# Substitutions in a nanobody against an archaeal nucleotidyl transferase domain protein

The target was a polymerase nucleotidyl transferase domain-containing protein from Archaea.

Target sequence: MERKLTILKPFFEDPNRKYSIRELSRILKINHTTVRQYLNKLVKEGFLSFKKEGLYSFYRIVLSKKTLNLKLYYNLEKLRESGLIEALEKKYDLPVIVLFGSYSSATDDITSDVDLCLISNIEKEVSTEKYEKVLNRKVSIHKFNKKSWEKTKKLNPNLVNSICNGIVLSGELEVL

Starting nanobody, numbered sequentially along the chain: EVQLVESGGGLVQAGGSLRLSCVASGISLSGYAMAWYRQPPGNERDWVATIGYIFTKYADSVKGRFTVSRDNAKNTLYLQMNSLEPEDTATYYCWDPRNDIWGQGTLVTVSS

Structure prediction before any mutation:
């Protein structure tokens, strides 16, 4: 399992890209033979597809339900590892935090934002720029206080619906 | 208490090398992202490098010359700086994302 996730990480970070064995060996710092063995196993298991283009062999992620579940696990672990969620919990004293949008459904690519809903009555500035370097993604924080969240439920139901289809990372989201 | 202590700075001639260390206490570096920043005299802090989960990333100005690494057993982050240029003169800081804290910094001066 752990070696499988290690090989898949470049594909999860940039799902629109194809990779050669040489590129993955360089990125992962794993020898060519080992990389090839795991790639071929992942093709057989349905996570990757293989295609030969002239003299070169290329691998691409297959975005099946099985693959997306594993990518979601990867996205959530990466978000936790970044320290962003823990920092927000400390800064805003146990706020409501919801991950929504493409990152929460694992349909994100390298150009996608990490969309967070943050509900707290604490009025502090949120700086995400340092965390964007860690996450290799832009971070978009949609901050509400309790009053503005109640207004948003009525005035922008499409946004509320998007947030409700997300993943609650901290606190309890109140929608009714 | 979480603390970050940088060391290894000093005066070096252009073309030379230095290795910076950041020792963490009160927090484990294992499995978490860490970063190096630098603040040139009279300027803002600039991002230098991040050691993350799968990718290590560098600012364009230091690519090929600087290498970030870590030793989990010693709970220490390193920055190997080669082919130093006068423009690399700065106070260098490590950053802990989880607590959003900095070390005290270590001064690197690169002479012509």
């Amino acid at each position: 399992m752990e070696r499988k996730l290690t090989i898949l990480k470049p594909f999860f970070e940039d799902p629109n890209r194809k990779y050669s064995i040489r590129e993955l060996s360089r990125i992962l710092k794993i020898n060519h033979t080992t990389v090839r063995q795991y790639l071929n196993k992942l093709v057989k298991e349905g996570f990757l597809s293989f295609k030969k283009e002239g003299l070169y062999s290329f691998y691409r992620i297959v975005l099946s339900k099985k693959t997306l579940n594993l990518k979601l696990y990867y996205n959530l672990e990466k978000l936790r590892e970044s320290g962003l969620i823990e920092a927000l919990e400390k800064k805003y004293d146990l706020p409501v935090i919801v991950l929504f949008g493409s990152y929460s459904s694992a349909t994100d690519d390298i150009t996608s934002d990490v969309d967070l809903c943050l509900i707290s009555n604490i009025e502090k500035e949120v700086s995400t720029e340092k965390y964007e370097k860690v996450l290799n993604r832009k971070v978009s924080i949609h901050k509400f206080n309790k009053k503005s969240w109640e207004k948003t439920k009525k005035l922008n139901p499409n946004l509320v619906n998007s947030i409700c289809n997300g993943i609650v990372l901290s606190g309890e989201l109140e929608v009714l | 208490e979480v603390q970050l202590v940088e060391s290894g700075g000093g005066l070096v001639q252009a073309g030379g090398s230095l290795r910076l260390s950041c020792v963490a206490s009160g927090i484990s570096l294992s499995g978490y992202a860490m970063a190096w920043y630098r603040q040139p005299p009279g300027n803002e802090r600039d991002w230098v490098a991040t050691i993350g989960y799968i990718f290590t990333k560098y600012a364009d100005s230091v690519k090929g010359r600087f290498t970030v690494s870590r030793d989990n057993a010693k709970n220490t982050l390193y920055l190997q700086m080669n082919s130093l240029e006068p423009e690399d003169t700065a106070t260098y800081y490590c950053w802990d994302p989880r607590n959003d804290i900095w070390g005290q910094g270590t001064l690197v001066t690169v002479s012509s």

All structures and effects on binding were computed, and none was tested by experiment.

1. Substituting G to R at position 52, in CDR2, gave a predicted gain. The glycine had only grazed target E81, whereas arginine formed a salt bridge with it and packed against it and target K78. The long, positive side chain probably helped by reaching an acidic group that glycine could not engage. This variant became the current lead.

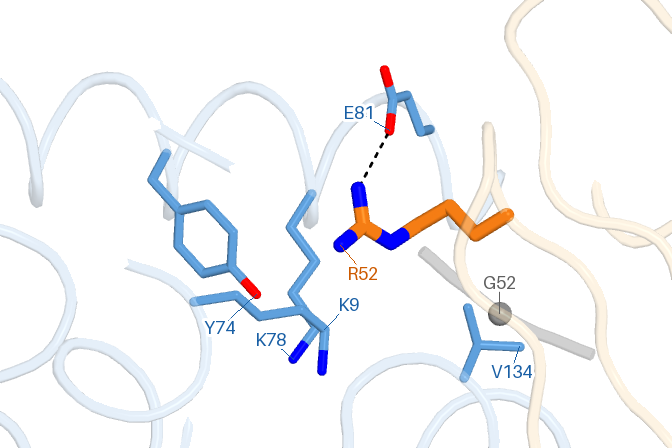
G to R at position 52, with the old side chain gray, the new one orange, and target residues including K78 and E81 blue. The close-ups each come from a single predicted structure, whose polar contacts are dashed; some don't hold up in repeat predictions, and the text doesn't count them.

2. G to S at position 31, Y to Q at 32 and A to R at 33 in CDR1, with Y to R at 53 in CDR2, were strongly disfavored by the calculation. The variant could not be placed reliably on the target. Binder A33 had shared a backbone hydrogen bond with target E81 and rested against target V134, so arginine may have been too bulky there.

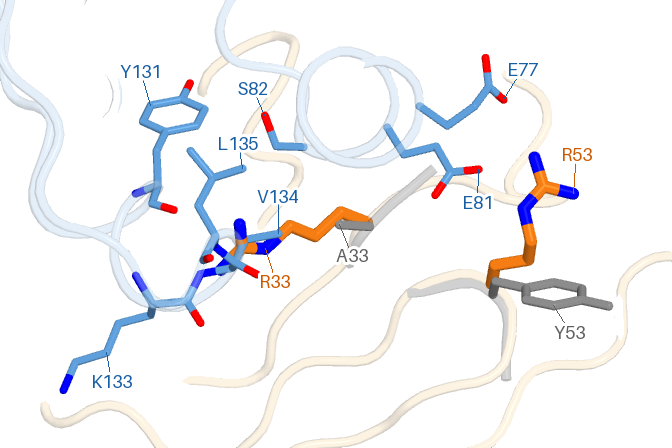
A to R at position 33 and Y to R at 53, overlaid on the earlier pose near target E81 and V134.

3. With Y to W at position 32, in CDR1, predicted affinity fell. Tyrosine had brushed target R80, E81 and E86, while the larger tryptophan packed against target E81 and G83. This closer contact did not explain the loss.

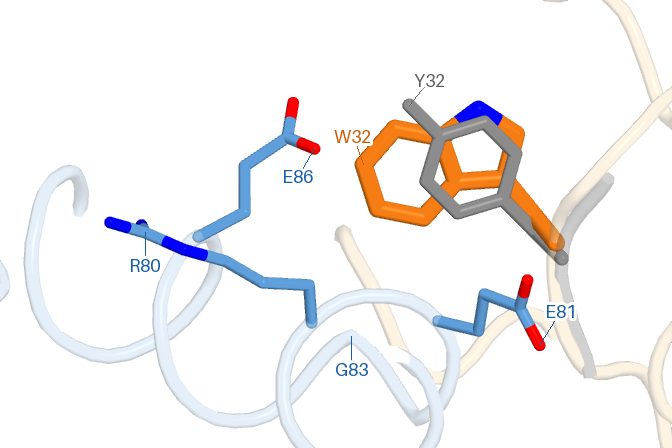
Y to W at position 32, with target R80, E81, G83 and E86.

4. S to E at position 30, in CDR1, left predicted affinity about the same. Neither side chain made a steady target contact, which may explain why the added charge mattered little. The substitution was not kept.

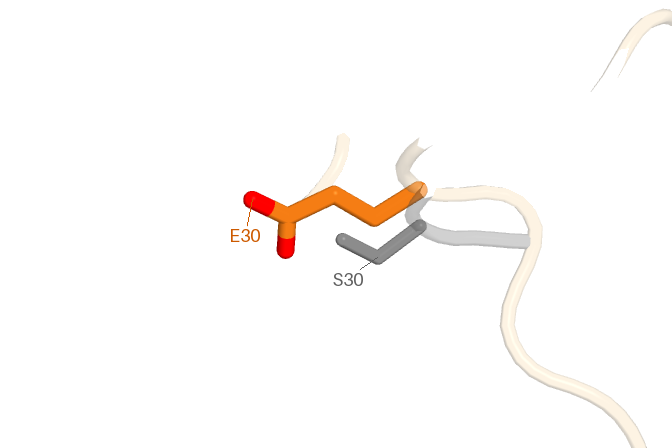
S to E at position 30, with no target residue close enough to draw.

5. Y to F at position 32, R to G at 52, K to L at 57 and P to T at 97, spanning all three CDRs, produced a large predicted loss. Position 52 gave up its salt bridge to target E81, and position 57 its hydrogen bond to target N136. New hydrogen bonds, including one from binder T97 to the backbone of target S82, apparently could not compensate.

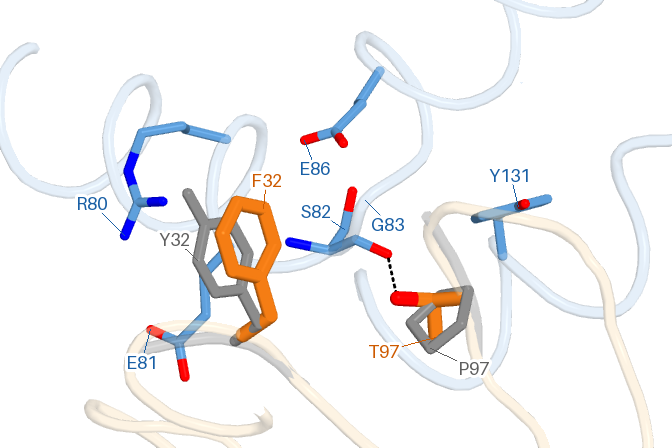
P to T at position 97 and Y to F at 32, with target E81, S82 and Y131.

6. After R to G at position 52 and I to V at 54, both in CDR2, the modelled interaction became much weaker. Valine lay against target K9, Y74 and K78, but the salt bridge to target E81 was gone. Given variant 1, removing arginine was a likely contributor.

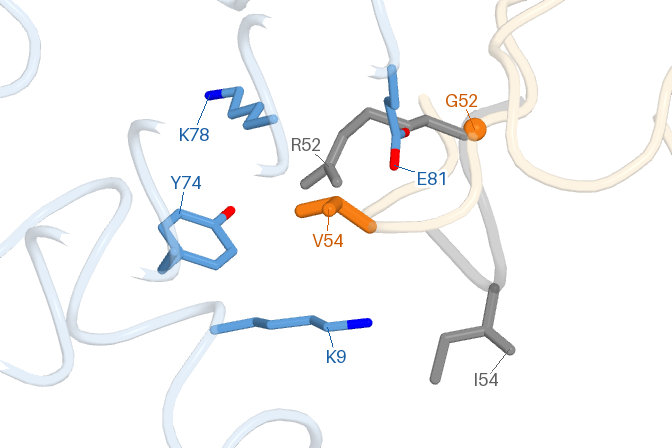
R to G at position 52 and I to V at 54, with the old binder overlaid on the new pose near target K9, Y74, K78 and E81.

7. Predicted affinity rose with Y to W at position 32 and Y to D at 53. Binder W32 packed against target R80 and E81. Position 53 exchanged a hydrogen bond to target E2 for a salt bridge to target K9, and binder R52 gained one to target E13. Because W32 alone had been disfavored, the aspartate appeared decisive, plausibly by matching the lysine's charge. Both substitutions entered the current lead.

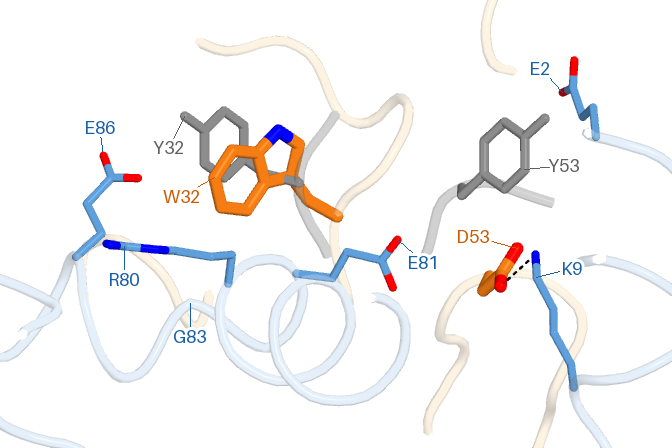
Y to W at position 32 and Y to D at 53, with target E2, K9, R80 and E81.

8. L to I at position 29 and S to E at 30 in CDR1, with T to I at 56 and K to H at 57 in CDR2, were favored by the calculation. Positions 29, 30 and 56 had no steady target contact before or after, and position 57 lost its hydrogen bond to target N136. Binder R98 gained packing against target G83, but the contacts offered no clear explanation. This variant became the current lead.

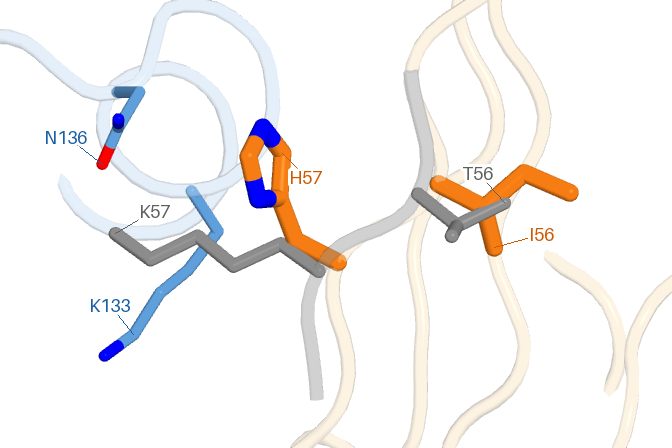
T to I at position 56 and K to H at 57, with target K133 and N136.

9. Within CDR2, R to A at position 52, D to N at 53, I to V at 54 and H to N at 57 were expected to hurt considerably. Binder R52 had bridged target E13 and E81 and hydrogen-bonded to target Y74, whereas alanine merely packed against E81. Neutral N53 also lost the salt bridge to target K9. Broader packing by binder V54 seemed a poor replacement for these charge pairs.

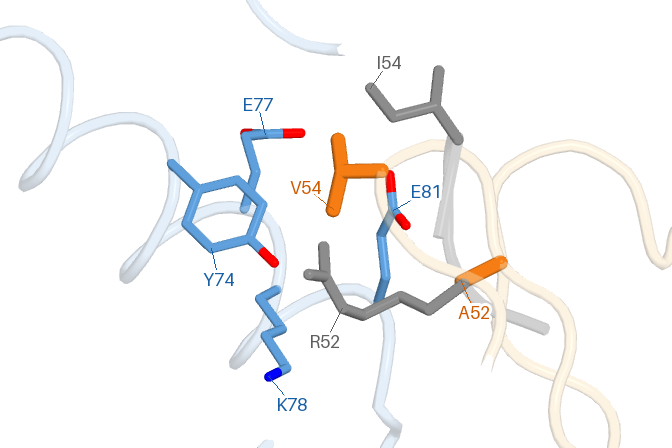
R to A at position 52 and I to V at 54, with the old binder overlaid on the new pose near target Y74, E77, K78 and E81.

10. Predicted affinity fell sharply with D to W at position 53 in CDR2 and R to Q at 98 in CDR3. Tryptophan lay against target T6 and K9 but could not pair with the lysine's charge. Glutamine kept contact with target E86 but lost G83. Either change could have contributed.

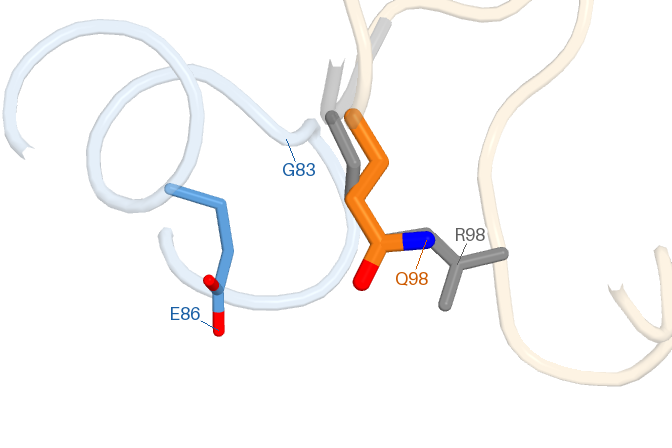
R to Q at position 98, with target G83 and E86.

11. R to S at position 52 and D to Q at 100, the latter in CDR3, brought a large predicted loss. Serine hydrogen-bonded to target E81 and glutamine to target Y131, but the salt bridges from both positions disappeared, as did that between binder D53 and target K9. Neutral polar groups apparently could not stand in for the charges.

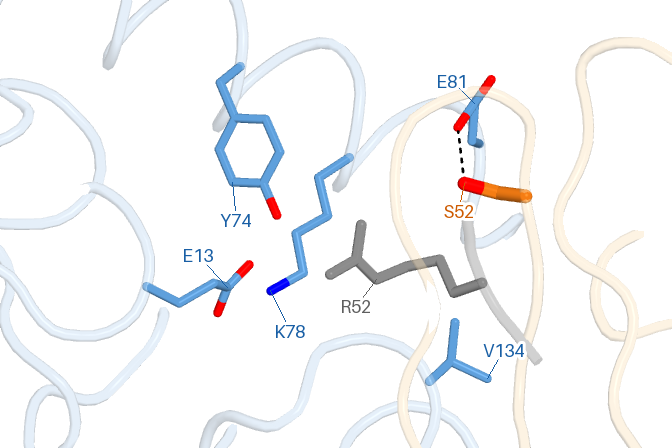
R to S at position 52, with target E13, Y74, K78 and E81.

12. With E to D at position 30, R to G at 52, D to N at 53 and H to D at 57, the modelled interaction got weaker. Position 30 still had no steady contact, and positions 52 and 53 lost their salt bridges. Binder D57 formed new ones with target K9 and K78, perhaps explaining why the loss was milder than in variant 9.

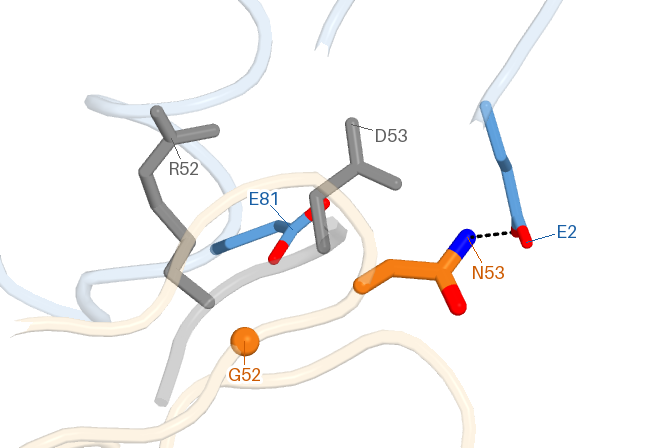
R to G at position 52 and D to N at 53, with the old binder overlaid on the new pose near target E2 and E81.

13. D to R at position 53, I to V at 54, F to E at 55 and N to P at 99 were strongly disfavored by the calculation. No dependable binding arrangement emerged. Arginine may have repelled target K9, and glutamate target E13, where binder F55 had packed. In CDR3, proline could not reproduce the asparagine's hydrogen bond to target K90.

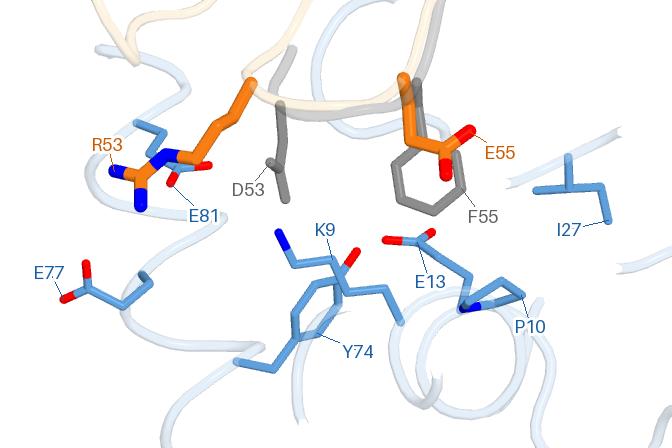
D to R at position 53 and F to E at 55, overlaid on the earlier pose near target K9 and E13.

14. On its own, D to Y at position 100 caused a large predicted loss. The aspartate had formed a salt bridge with target K130, and with tyrosine the binder's placement became uncertain. Together with variant 11, this suggested that the site preferred a small, negative side chain.

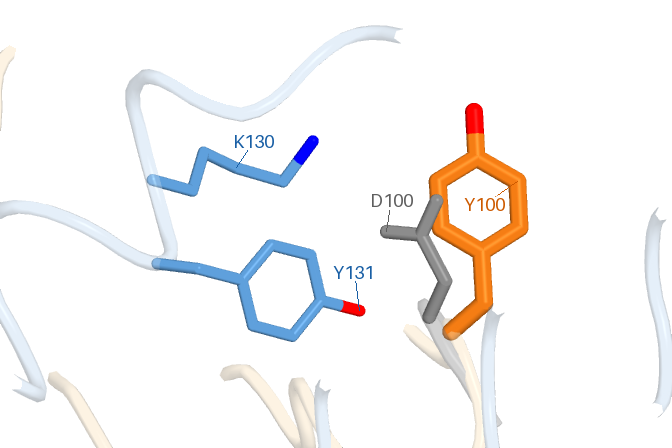
D to Y at position 100, overlaid on the earlier pose near target K130 and Y131.

15. D to I at position 53 made the modelled interaction much weaker. Isoleucine contacted target E81 instead of pairing with target K9, while binder R52 lost its links to target E13 and Y74. The aspartate therefore seemed both to supply a charge and to help position its neighbor.

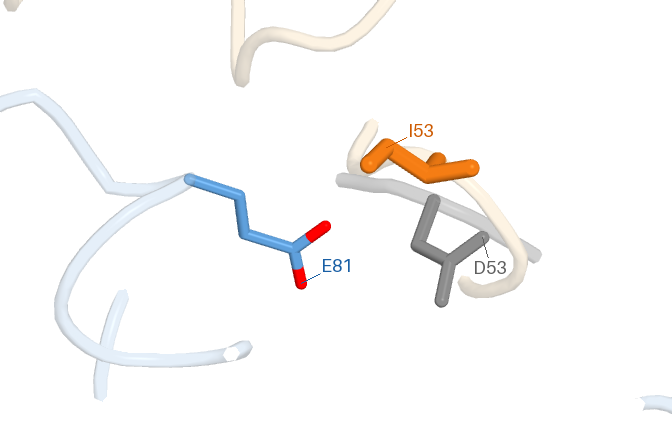
D to I at position 53, with the old binder overlaid on the new pose near target E81.

16. W to F at position 32, I to T at 54, F to L at 55 and R to K at 98 were expected to hurt substantially. The original residues had packed against a surface including target K9, E13, E81, G83 and E86, which their smaller replacements at most skimmed. Binder A33 and R52 also lost their polar links to target E81, suggesting that the packing had supported them.

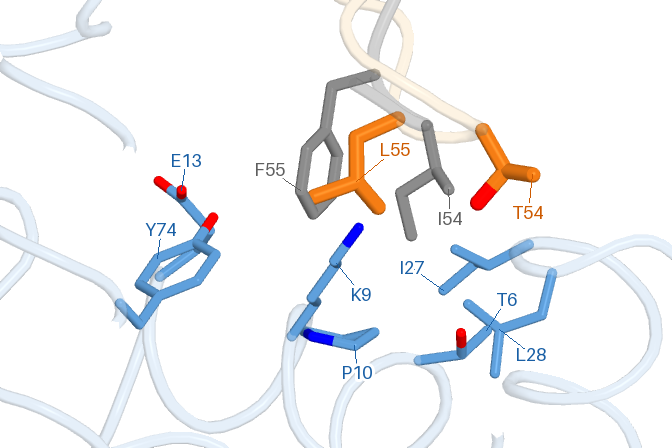
I to T at position 54 and F to L at 55, with target K9, E13, I27 and L28.

17. T to I at position 50, I to T at 54 and H to F at 57 in CDR2, with N to G at 99 in CDR3, lowered predicted affinity steeply. Position 50 extended its packing from target V134 to K133. However, position 54 loosened from target K9, position 99 lost its hydrogen bond to target K90, and binder R52 lost its bonds to target Y74 and E81. No single substitution could be blamed.

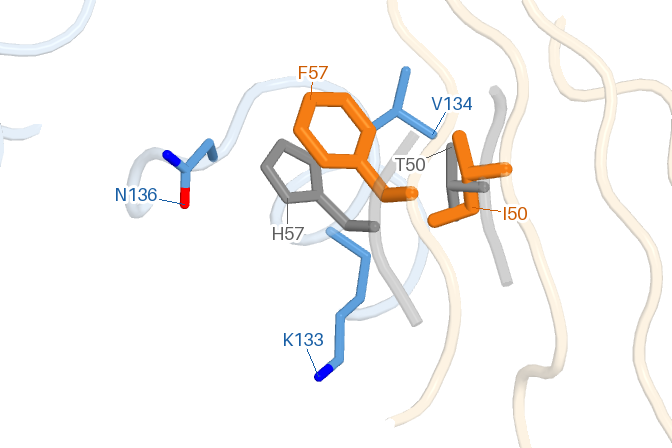
T to I at position 50 and H to F at 57, with target K133, V134 and N136.

18. G to Y at position 31, R to P at 52, R to T at 98 and D to N at 100 gave a large predicted loss. The complex could not be modelled with confidence. A plausible cause was removal of the charges that had paired with target E13, E81 and K130, although proline may also have distorted CDR2.

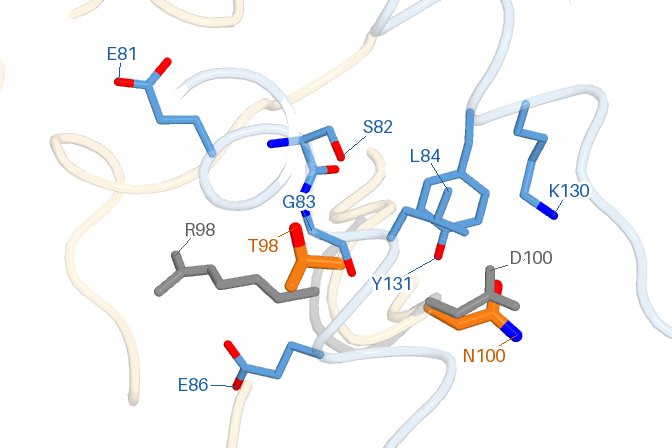
R to T at position 98 and D to N at 100, overlaid on the earlier pose near target G83, E86 and K130.

Variant 8 was the best overall, with a confidently modelled interface and a large predicted gain over the start. It carried the new residues I29, E30, W32, R52, D53, I56 and H57.

Final sequence: EVQLVESGGGLVQAGGSLRLSCVASGISIEGWAMAWYRQPPGNERDWVATIRDIFIHYADSVKGRFTVSRDNAKNTLYLQMNSLEPEDTATYYCWDPRNDIWGQGTLVTVSS

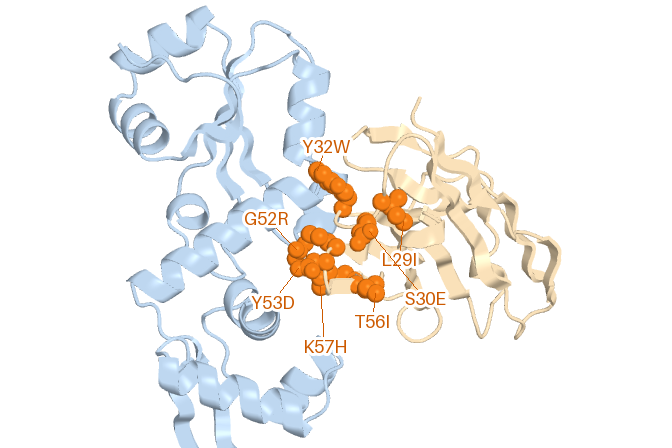
The final complex, with the target pale blue, the binder pale orange, and side chains that differ from the start as orange spheres.

The predictions favored a binder that matched the target's mixed charges: arginine at position 52 for target E13 and E81, aspartate at 53 for target K9, and aspartate at 100 for target K130. Around these, the favored design packed bulky I54 and F55 against target K9, W32 against target E81, and R98 against target G83 and E86. Binder Y37, W47, T50, W95, P97 and W102 covered target K130, Y131, K133 and V134, though most were never varied. Small A33 offered its backbone to target E81, and polar N99 bonded to target K90. The calculations disfavored removing the charges at positions 52, 53 and 100, even in exchange for new packing or hydrogen bonds, and shrinking several packing side chains at once.